The starting design is a nanobody set against a largely helical site on a bacteriocin fulvocin C-related protein from Sciscionella. The target sequence may represent just one domain of that protein.

Target: MEQPPRSYDEFTAGSLEQRRQWYGSLTEHEQDALWMEQFRRYREAHAHELSTRQEQIIEAAMRLFHGIKDPVAIRELGEQARDAFGFDEARRLFATLGPEE

Starting nanobody: QVQLQESGGGLVQAGGSLRLSCAASGNISSIDIMGWYRQAPGKEREFVAGITRSGTDYADSVKGRFTISRDNAKNTVYLQMNSLKPEDTAVYYCAAADFRNFSEYWGQGTQVTVSS

Modelled complex:
């Protein structure tokens, strides 16, 4: 019996198509956990190069991608993320879980 | 599900212009960002230009020569490419995504070839 992935590593080992299918079968809390882990790993990997603004945006994303979600606030954060990270990096960090294929 | 279809590619002389189009269909109401990427033979895919509701971004290599725009009524994003160089030769891909929802879509690509 195939079970959904339980960890970020197991989730991101799947193909993009598999990850999309798995993601749709996850509860909201499970989805939030994956986003939190991605943001934590990103901050850790880029600790020496993130600007103060970039750090604040990641922190805001952790609050908005968790708990009660406000779609207007998420959209506004996305525009700020584009300004602070650039389009491509913002897409990779905030719109996709794991590597793109 | 969102489907993206590129068009407008072709062969053009250096210094010339092309306009690429990317038509989006399906459940597009949640799409936050759309953009263009390109991949030349033997190279990794690279960002070219992107558009959100309030702004645009460009790769340094195309800034001043390429312009991205969007026609919301047609759900279509355009890439106007001016002053083309042989280095712009690549397959150009349209991409669309929204934040938080893990909704990322790609077109199949359109070839742009710039001859010297």
């Amino acid at each position: 019996m195939e079970q959904p992935p339980r960890s970020y590593d197991e989730f991101t080992a799947g193909s993009l198509e598999q990850r999309r299918q798995w993601y749709g079968s996850l509860t909201e809390h499970e989805q939030d956990a994956l986003w939190m882990e991605q943001f934590r790993r990103y901050r850790e990997a880029h600790a020496h190069e993130l600007s103060t603004r970039q750090e604040q945006i990641i922190e805001a994303a952790m609050r908005l991608f968790h708990g009660i979600k406000d779609p207007v606030a998420i959209r506004e954060l996305g525009e700020q993320a584009r300004d602070a990270f650039g389009f491509d990096e913002a897409r990779r960090l905030f719109a996709t879980l794991g590597p793109e294929e | 599900q969102v489907q993206l279809q590129e068009s407008g590619g072709g062969l053009v002389q250096a210094g010339g212009s092309l306009r690429l189009s990317c038509a989006a269909s399906g459940n597009i109401s949640s799409i936050d960002i759309m953009g263009w990427y390109r991949q030349a033979p033997g190279k990794e895919r690279e960002f070219v230009a992107g558009i959100t509701r309030s702004g645009t971004d460009y790769a340094d290599s195309v800034k001043g020569r390429f312009t991205i725009s969007r026609d919301n009524a047609k759900n279509t994003v355009y890439l106007q490419m001016n002053s083309l160089k042989p280095e712009d030769t690549a397959v150009y891909y349209c991409a669309a995504a929204d934040f938080r929802n893990f909704s990322e879509y790609w077109g199949q690509g359109t070839q742009v070839t710039v001859s010297s």

Residues are numbered sequentially along each chain, with no antibody numbering scheme. All structures and binding effects described here are computed, and none has been measured.

The binder's CDR2 lies along the target helix carrying R75, E79 and R82, while its framework residues Y37 and F47 meet the target around D88. In CDR3, F99 rests against the target's G78, F94 and A95, R100 reaches toward W35 and F65, and F102 nestles among F11, L16, Y23 and L97. Each variant is compared with the baseline, the best design so far.

## Variant 1: positions 52, 53 and 101

CDR2 changes T to F at position 52 and R to Y at position 53, and CDR3 changes N to Y at position 101. The variant comes out far ahead in the prediction.

The binder's T52 hydrogen-bonds to the target's E79 and R82, whereas F52 spreads across G78, R82, F87 and A90, with a backbone hydrogen bond to R82. Y53 lies along the target's R75, G78 and E79, without the like-charge pairing of R53 and R75. Position 101 only grazes the target either way. Broader packing and less repulsion are plausible reasons, though no single change can take the credit. All three enter the baseline.

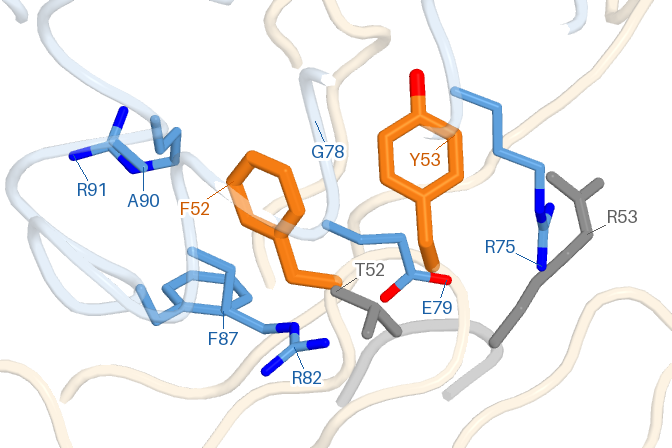
T to F at position 52 and R to Y at position 53 beside target R75, E79, R82 and F87, with old side chains gray, new ones orange and target residues blue. These views use one predicted model apiece and draw its polar contacts as dashes; only those that persist from model to model count as bonds in the text.

## Variant 2: position 57

Changing D to H at position 57, in CDR2, is predicted to make binding much worse. The binder's D57 sits against the target's R82 and F87 and hydrogen-bonds to the F87 backbone. Histidine yields no reliable model of the complex, so its contacts are unknown. A compact, negative hydrogen-bond acceptor may simply suit this spot beside an arginine. D57 stays.

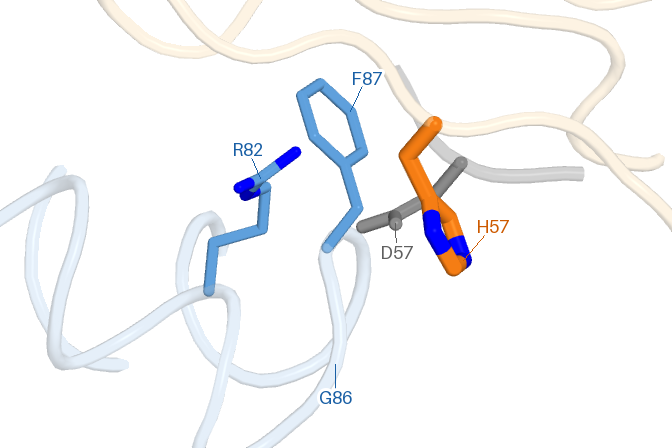
D to H at position 57, near target R82, G86 and F87.

## Variant 3: position 35

With G to I at position 35, in CDR1, the design falls far behind in the prediction. Isoleucine presses against the target's F87, which glycine only brushes. But the binder's Y37 and D57 lose their packing and hydrogen bond, respectively, with F87, and its F47 leaves the target's D88. The added bulk probably crowds an already fitted surface, and glycine is kept.

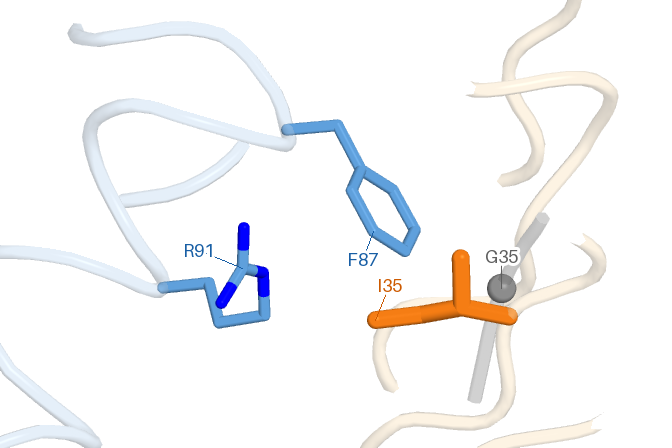
G to I at position 35, with target F87 and R91.

## Variant 4: positions 57, 101 and 102

This variant combines D to Y at position 57, Y to E at position 101 and F to Y at position 102. It is predicted to bind far worse and is set aside.

No dependable pose emerges. Losing the binder's D57 again is one suspect. Another is the hydroxyl added to F102, whose ring sits among the target's F11, L16, Y23 and L97. Their effects cannot be separated from each other or from the new charge at 101.

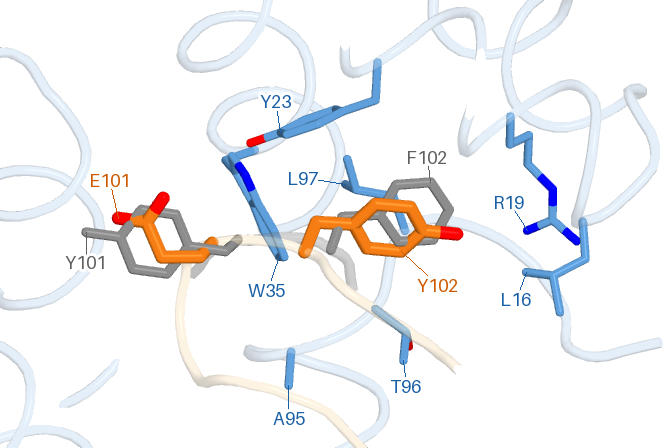
F to Y at position 102 and Y to E at position 101, among target L16, Y23, W35 and L97.

## Variant 5: position 52

F to S at position 52 puts the design well behind in the prediction. Serine hydrogen-bonds to the target's E79 and R82, as the original threonine does, but gives up the ring's contacts with G78, F87 and A90. The binder's Y53 also slips off the target's R75 and G78. Covering this surface appears to be worth more than those polar bonds, so F52 remains.

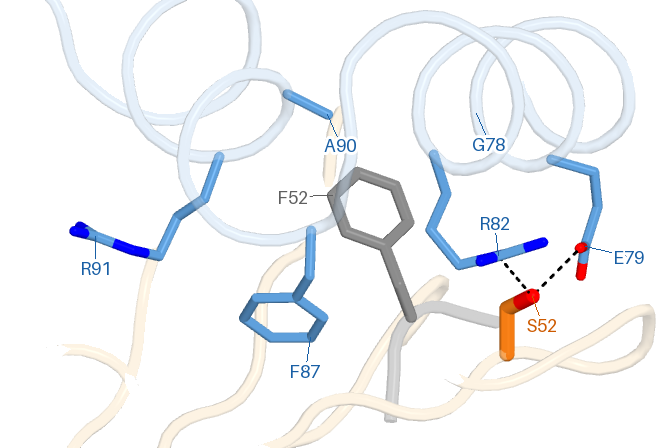
F to S at position 52, with target G78, E79, R82, F87 and A90.

## Variant 6: position 53

Predicted binding is much worse with Y to R at position 53, a return to the starting residue. Arginine still touches the target's R75, but pairs two positive charges and loses tyrosine's contacts with G78 and E79. The binder's F52 also loses its contact with A90 and its backbone bond to R82. This single change supports keeping the neutral ring at 53.

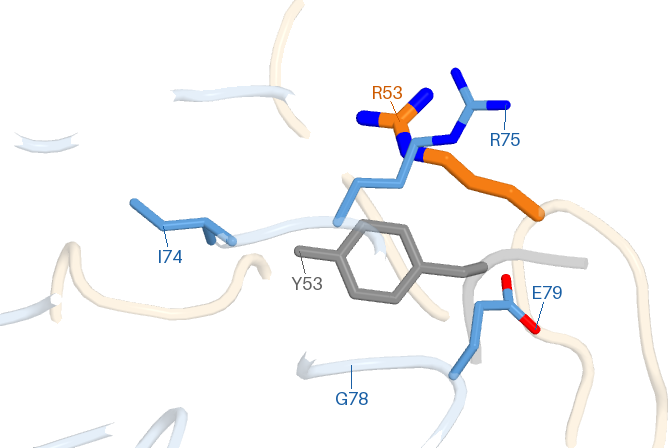
Y to R at position 53, beside target R75, G78 and E79.

## Variant 7: positions 52, 53 and 101

Here the changes are F to T at position 52, Y to R at position 53 and Y to L at position 101. The prediction places the variant far behind, and the baseline holds.

The binder's placement is too uncertain to read contacts from. Removing both CDR2 rings from the target helix fits the two preceding results, and leucine's part is unknown.

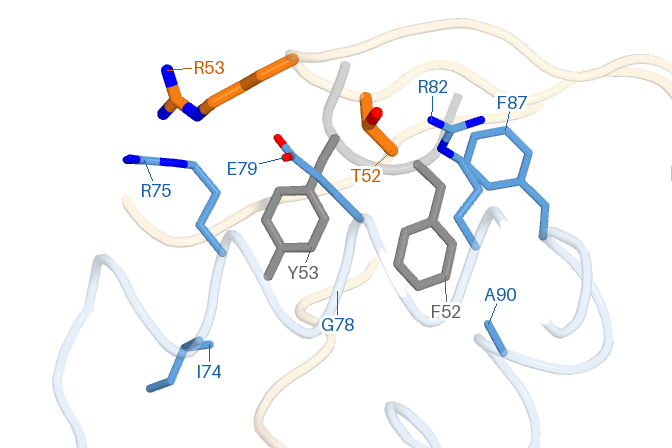
F to T at position 52 and Y to R at position 53, along target R75, G78, R82 and F87.

## Variant 8: position 102

Swapping F to R at position 102 is predicted to bind worse. Phenylalanine fills a pocket formed by the target's F11, L16, R19, Y23, T96 and L97, and arginine keeps only the contact with Y23. A flexible, charged side chain seems a poor match for a greasy pocket edged by arginines. F102 is retained.

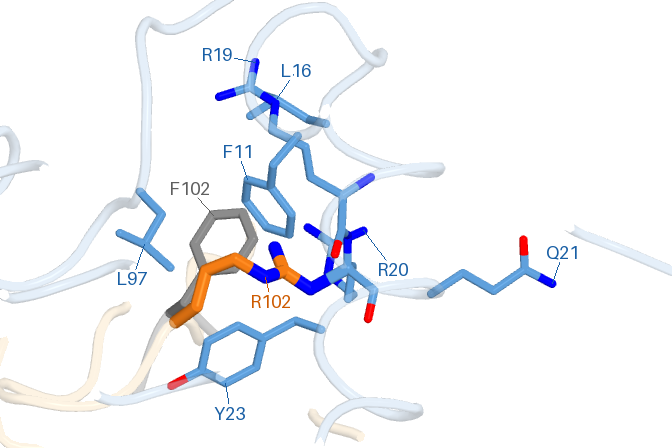
F to R at position 102, among target F11, L16, R19, Y23 and L97.

## Variant 9: position 100

R to S at position 100, in CDR3, comes out ahead in the prediction. The binder's R100 forms a salt bridge with the target's D32 and hydrogen-bonds with W35 and F65, but it also lies near the positive K69. Serine gives up those bonds, touches F65, K69 and I74, and keeps the backbone-to-backbone bond with F94.

Elsewhere, the binder's I33 and Y37 settle against the target's R91, while E104 loses its salt bridge to it. Taking a bulky charge out of a largely nonpolar site may outweigh the lost bonds. S100 joins the baseline.

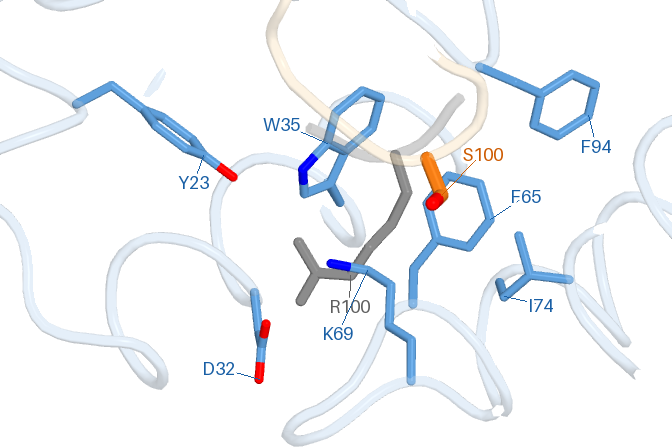
R to S at position 100, with target D32, W35, F65, K69 and F94.

## Variant 10: positions 55, 57 and 100

G to E at position 55, D to V at position 57 and S to K at position 100 together are predicted to bind far worse. No trustworthy pose is found. Glutamate could meet repulsion from the target's E79, valine cannot make aspartate's hydrogen bond, and lysine returns a positive charge near the target's K69. Any of these might contribute, and none is carried forward.

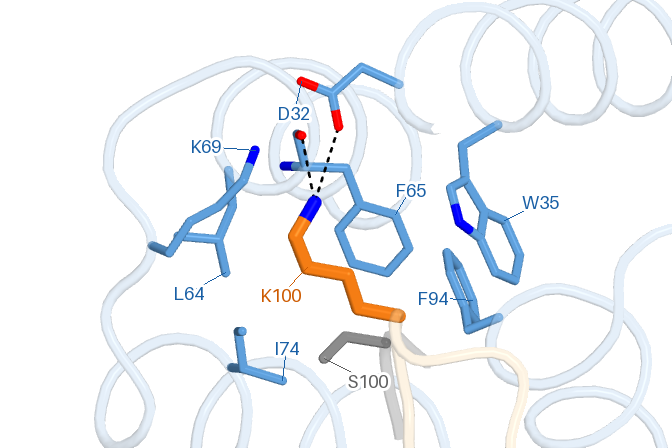
S to K at position 100, near target W35, F65, K69 and F94.

## Variant 11: positions 53, 101 and 103

The changes are Y to R at position 53, Y to F at position 101 and S to W at position 103. In the prediction, this design trails by a wide margin and is dropped.

The binder's R53 again faces the target's R75. F101 makes no consistent contact, and W103 merely keeps serine's backbone bond to the target's A95. Arginine at 53 is costly on its own, so the result says little about the other two changes.

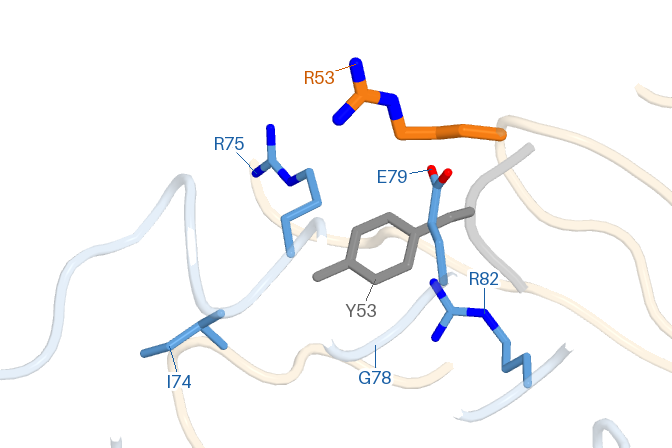
Y to R at position 53, with target I74, R75, E79 and R82.

## Variant 12: positions 50, 54 and 101

With G to Y at position 50, S to Y at position 54 and Y to V at position 101, predicted binding is much worse. The complex cannot be modelled with confidence. In the baseline, the binder's G50 skims the target's F87, and S54 bonds to E79 through both backbone and side chain. Large rings may not fit there, though no change is isolated. The baseline stands.

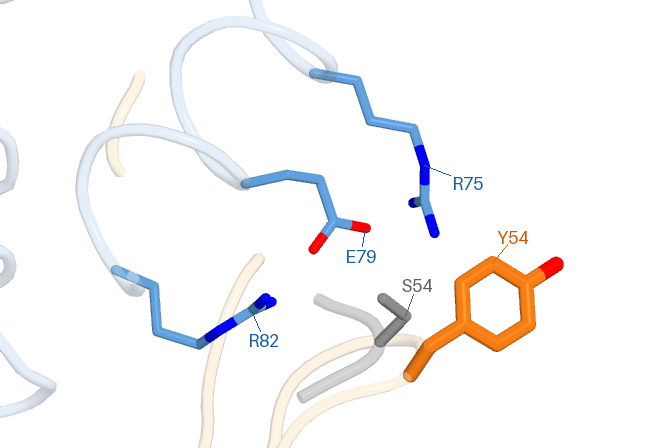
S to Y at position 54, laid onto the baseline's pose beside target R75, E79 and R82.

## Variant 13: positions 50, 55 and 99

This design carries G to S at position 50, G to S at position 55 and F to Y at position 99. It lands far behind in the prediction and is not kept.

Again the pose is unresolved. The binder's F99 occupies a nonpolar hollow lined by the target's I74, L77, G78, A81 and F94, where a hydroxyl could be hard to bury. Replacing the glycines might equally disturb CDR2.

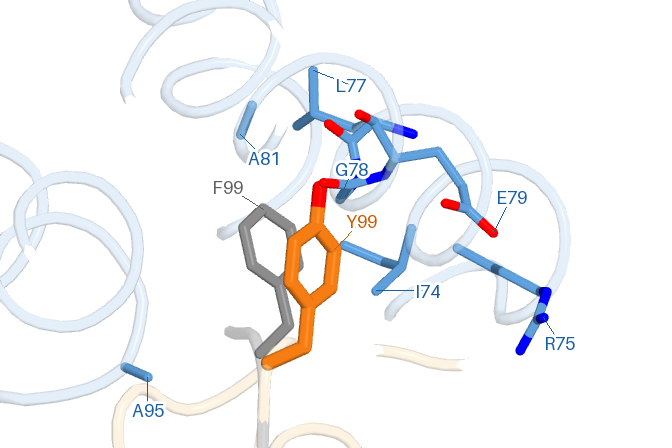
F to Y at position 99, laid onto the baseline's pose among target I74, L77, G78 and A81.

## Variant 14: position 100

After S to L at position 100, the design is predicted to bind better. Leucine trades serine's contacts with the target's K69 and I74 for packing against F39 and F94, while keeping F65 and the backbone bond to F94. The binder's Y101 now also leans on the target's Y23.

The series at 100 suggests that shedding the charge helps, and that filling this aromatic pocket with a nonpolar side chain helps further. L100 enters the baseline.

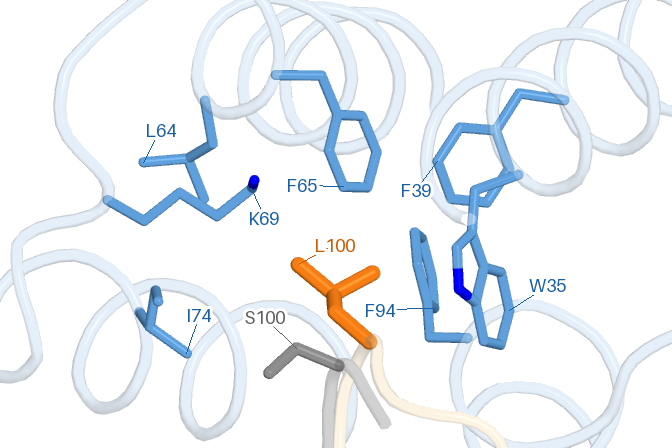
S to L at position 100, with target F39, F65, K69 and F94.

## Variant 15: position 55

G to R at position 55 leaves the design far behind in the prediction. The binder's G55 makes only glancing contact with the target's E79 and R82, and arginine gives no credible pose, so contacts do not explain the result. The loop may need glycine's flexibility, or the new charge may repel R82. Glycine stays.

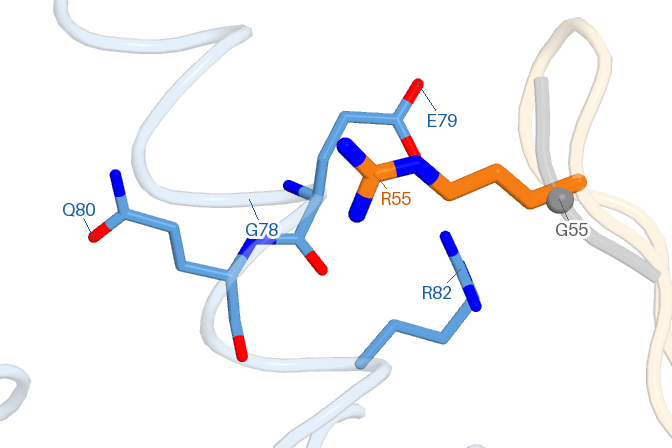
G to R at position 55, laid onto the baseline's pose near target E79, Q80 and R82.

## Variant 16: positions 55, 99 and 101

Combining G to S at position 55, F to I at position 99 and Y to G at position 101 is predicted to bind much worse. The binder's S55 gains a contact with the target's R82. However, I99 reaches only I74 and G78, giving up L77, A81 and F94, and G101 no longer packs against Y23. An underfilled hollow at 99 is a plausible cause, though the changes are not separated. None is kept.

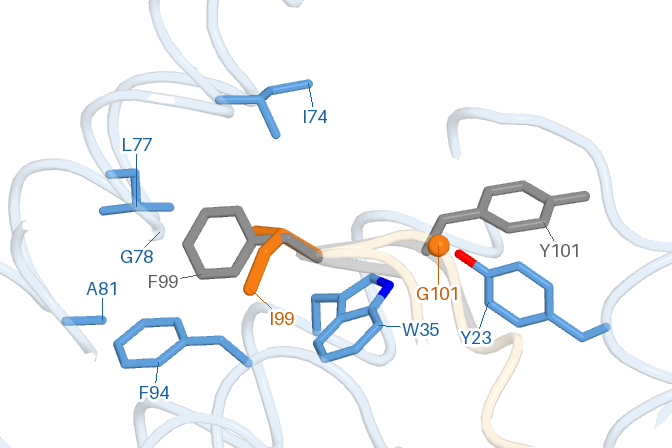
F to I at position 99 and Y to G at position 101, with target Y23, I74, L77, A81 and F94.

## The final design

Variant 14 is the best overall, far ahead of the start in the prediction and with a confidently modelled interface. It differs from the start by F52, Y53, L100 and Y101.

Final nanobody: QVQLQESGGGLVQAGGSLRLSCAASGNISSIDIMGWYRQAPGKEREFVAGIFYSGTDYADSVKGRFTISRDNAKNTVYLQMNSLKPEDTAVYYCAAADFLYFSEYWGQGTQVTVSS

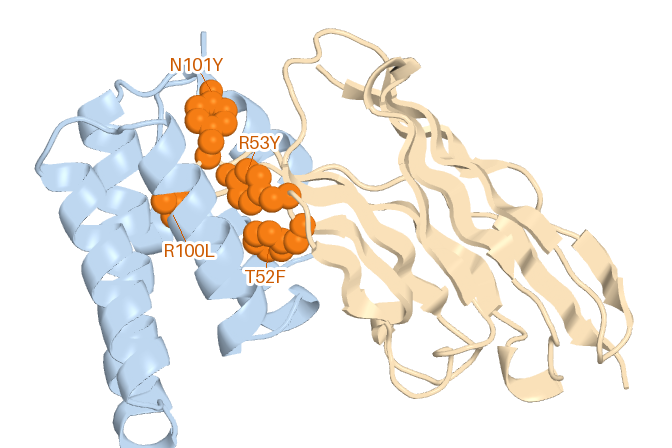
The whole final complex, with the target pale blue, the binder pale orange and the side chains that differ from the start as orange spheres.

## What this target wants

In CDR2, the predictions favor aromatic rings at 52 and 53 covering the target's surface from R75 to A90. In CDR3, they favor leucine at 100 against the target's F39, F65 and F94, and phenylalanine at 102 in the pocket of F11, L16, Y23 and L97. The binder's F99 and Y101 are worth keeping, although neither is tested alone.

Polar contacts frame this packing. The binder's D57 bonds to the target's F87 backbone, S54 to E79, and Y37 to D88 and R91. Of these, only D57 has support from a single change.

The predictions argue against positive charge at binder positions 53, 100 and 102, a small polar residue at 52, and bulk in place of the glycines at 35 and 55. Overall, they favor well-fitted, uncharged side chains in the target's pockets, even at the cost of a hydrogen bond or salt bridge.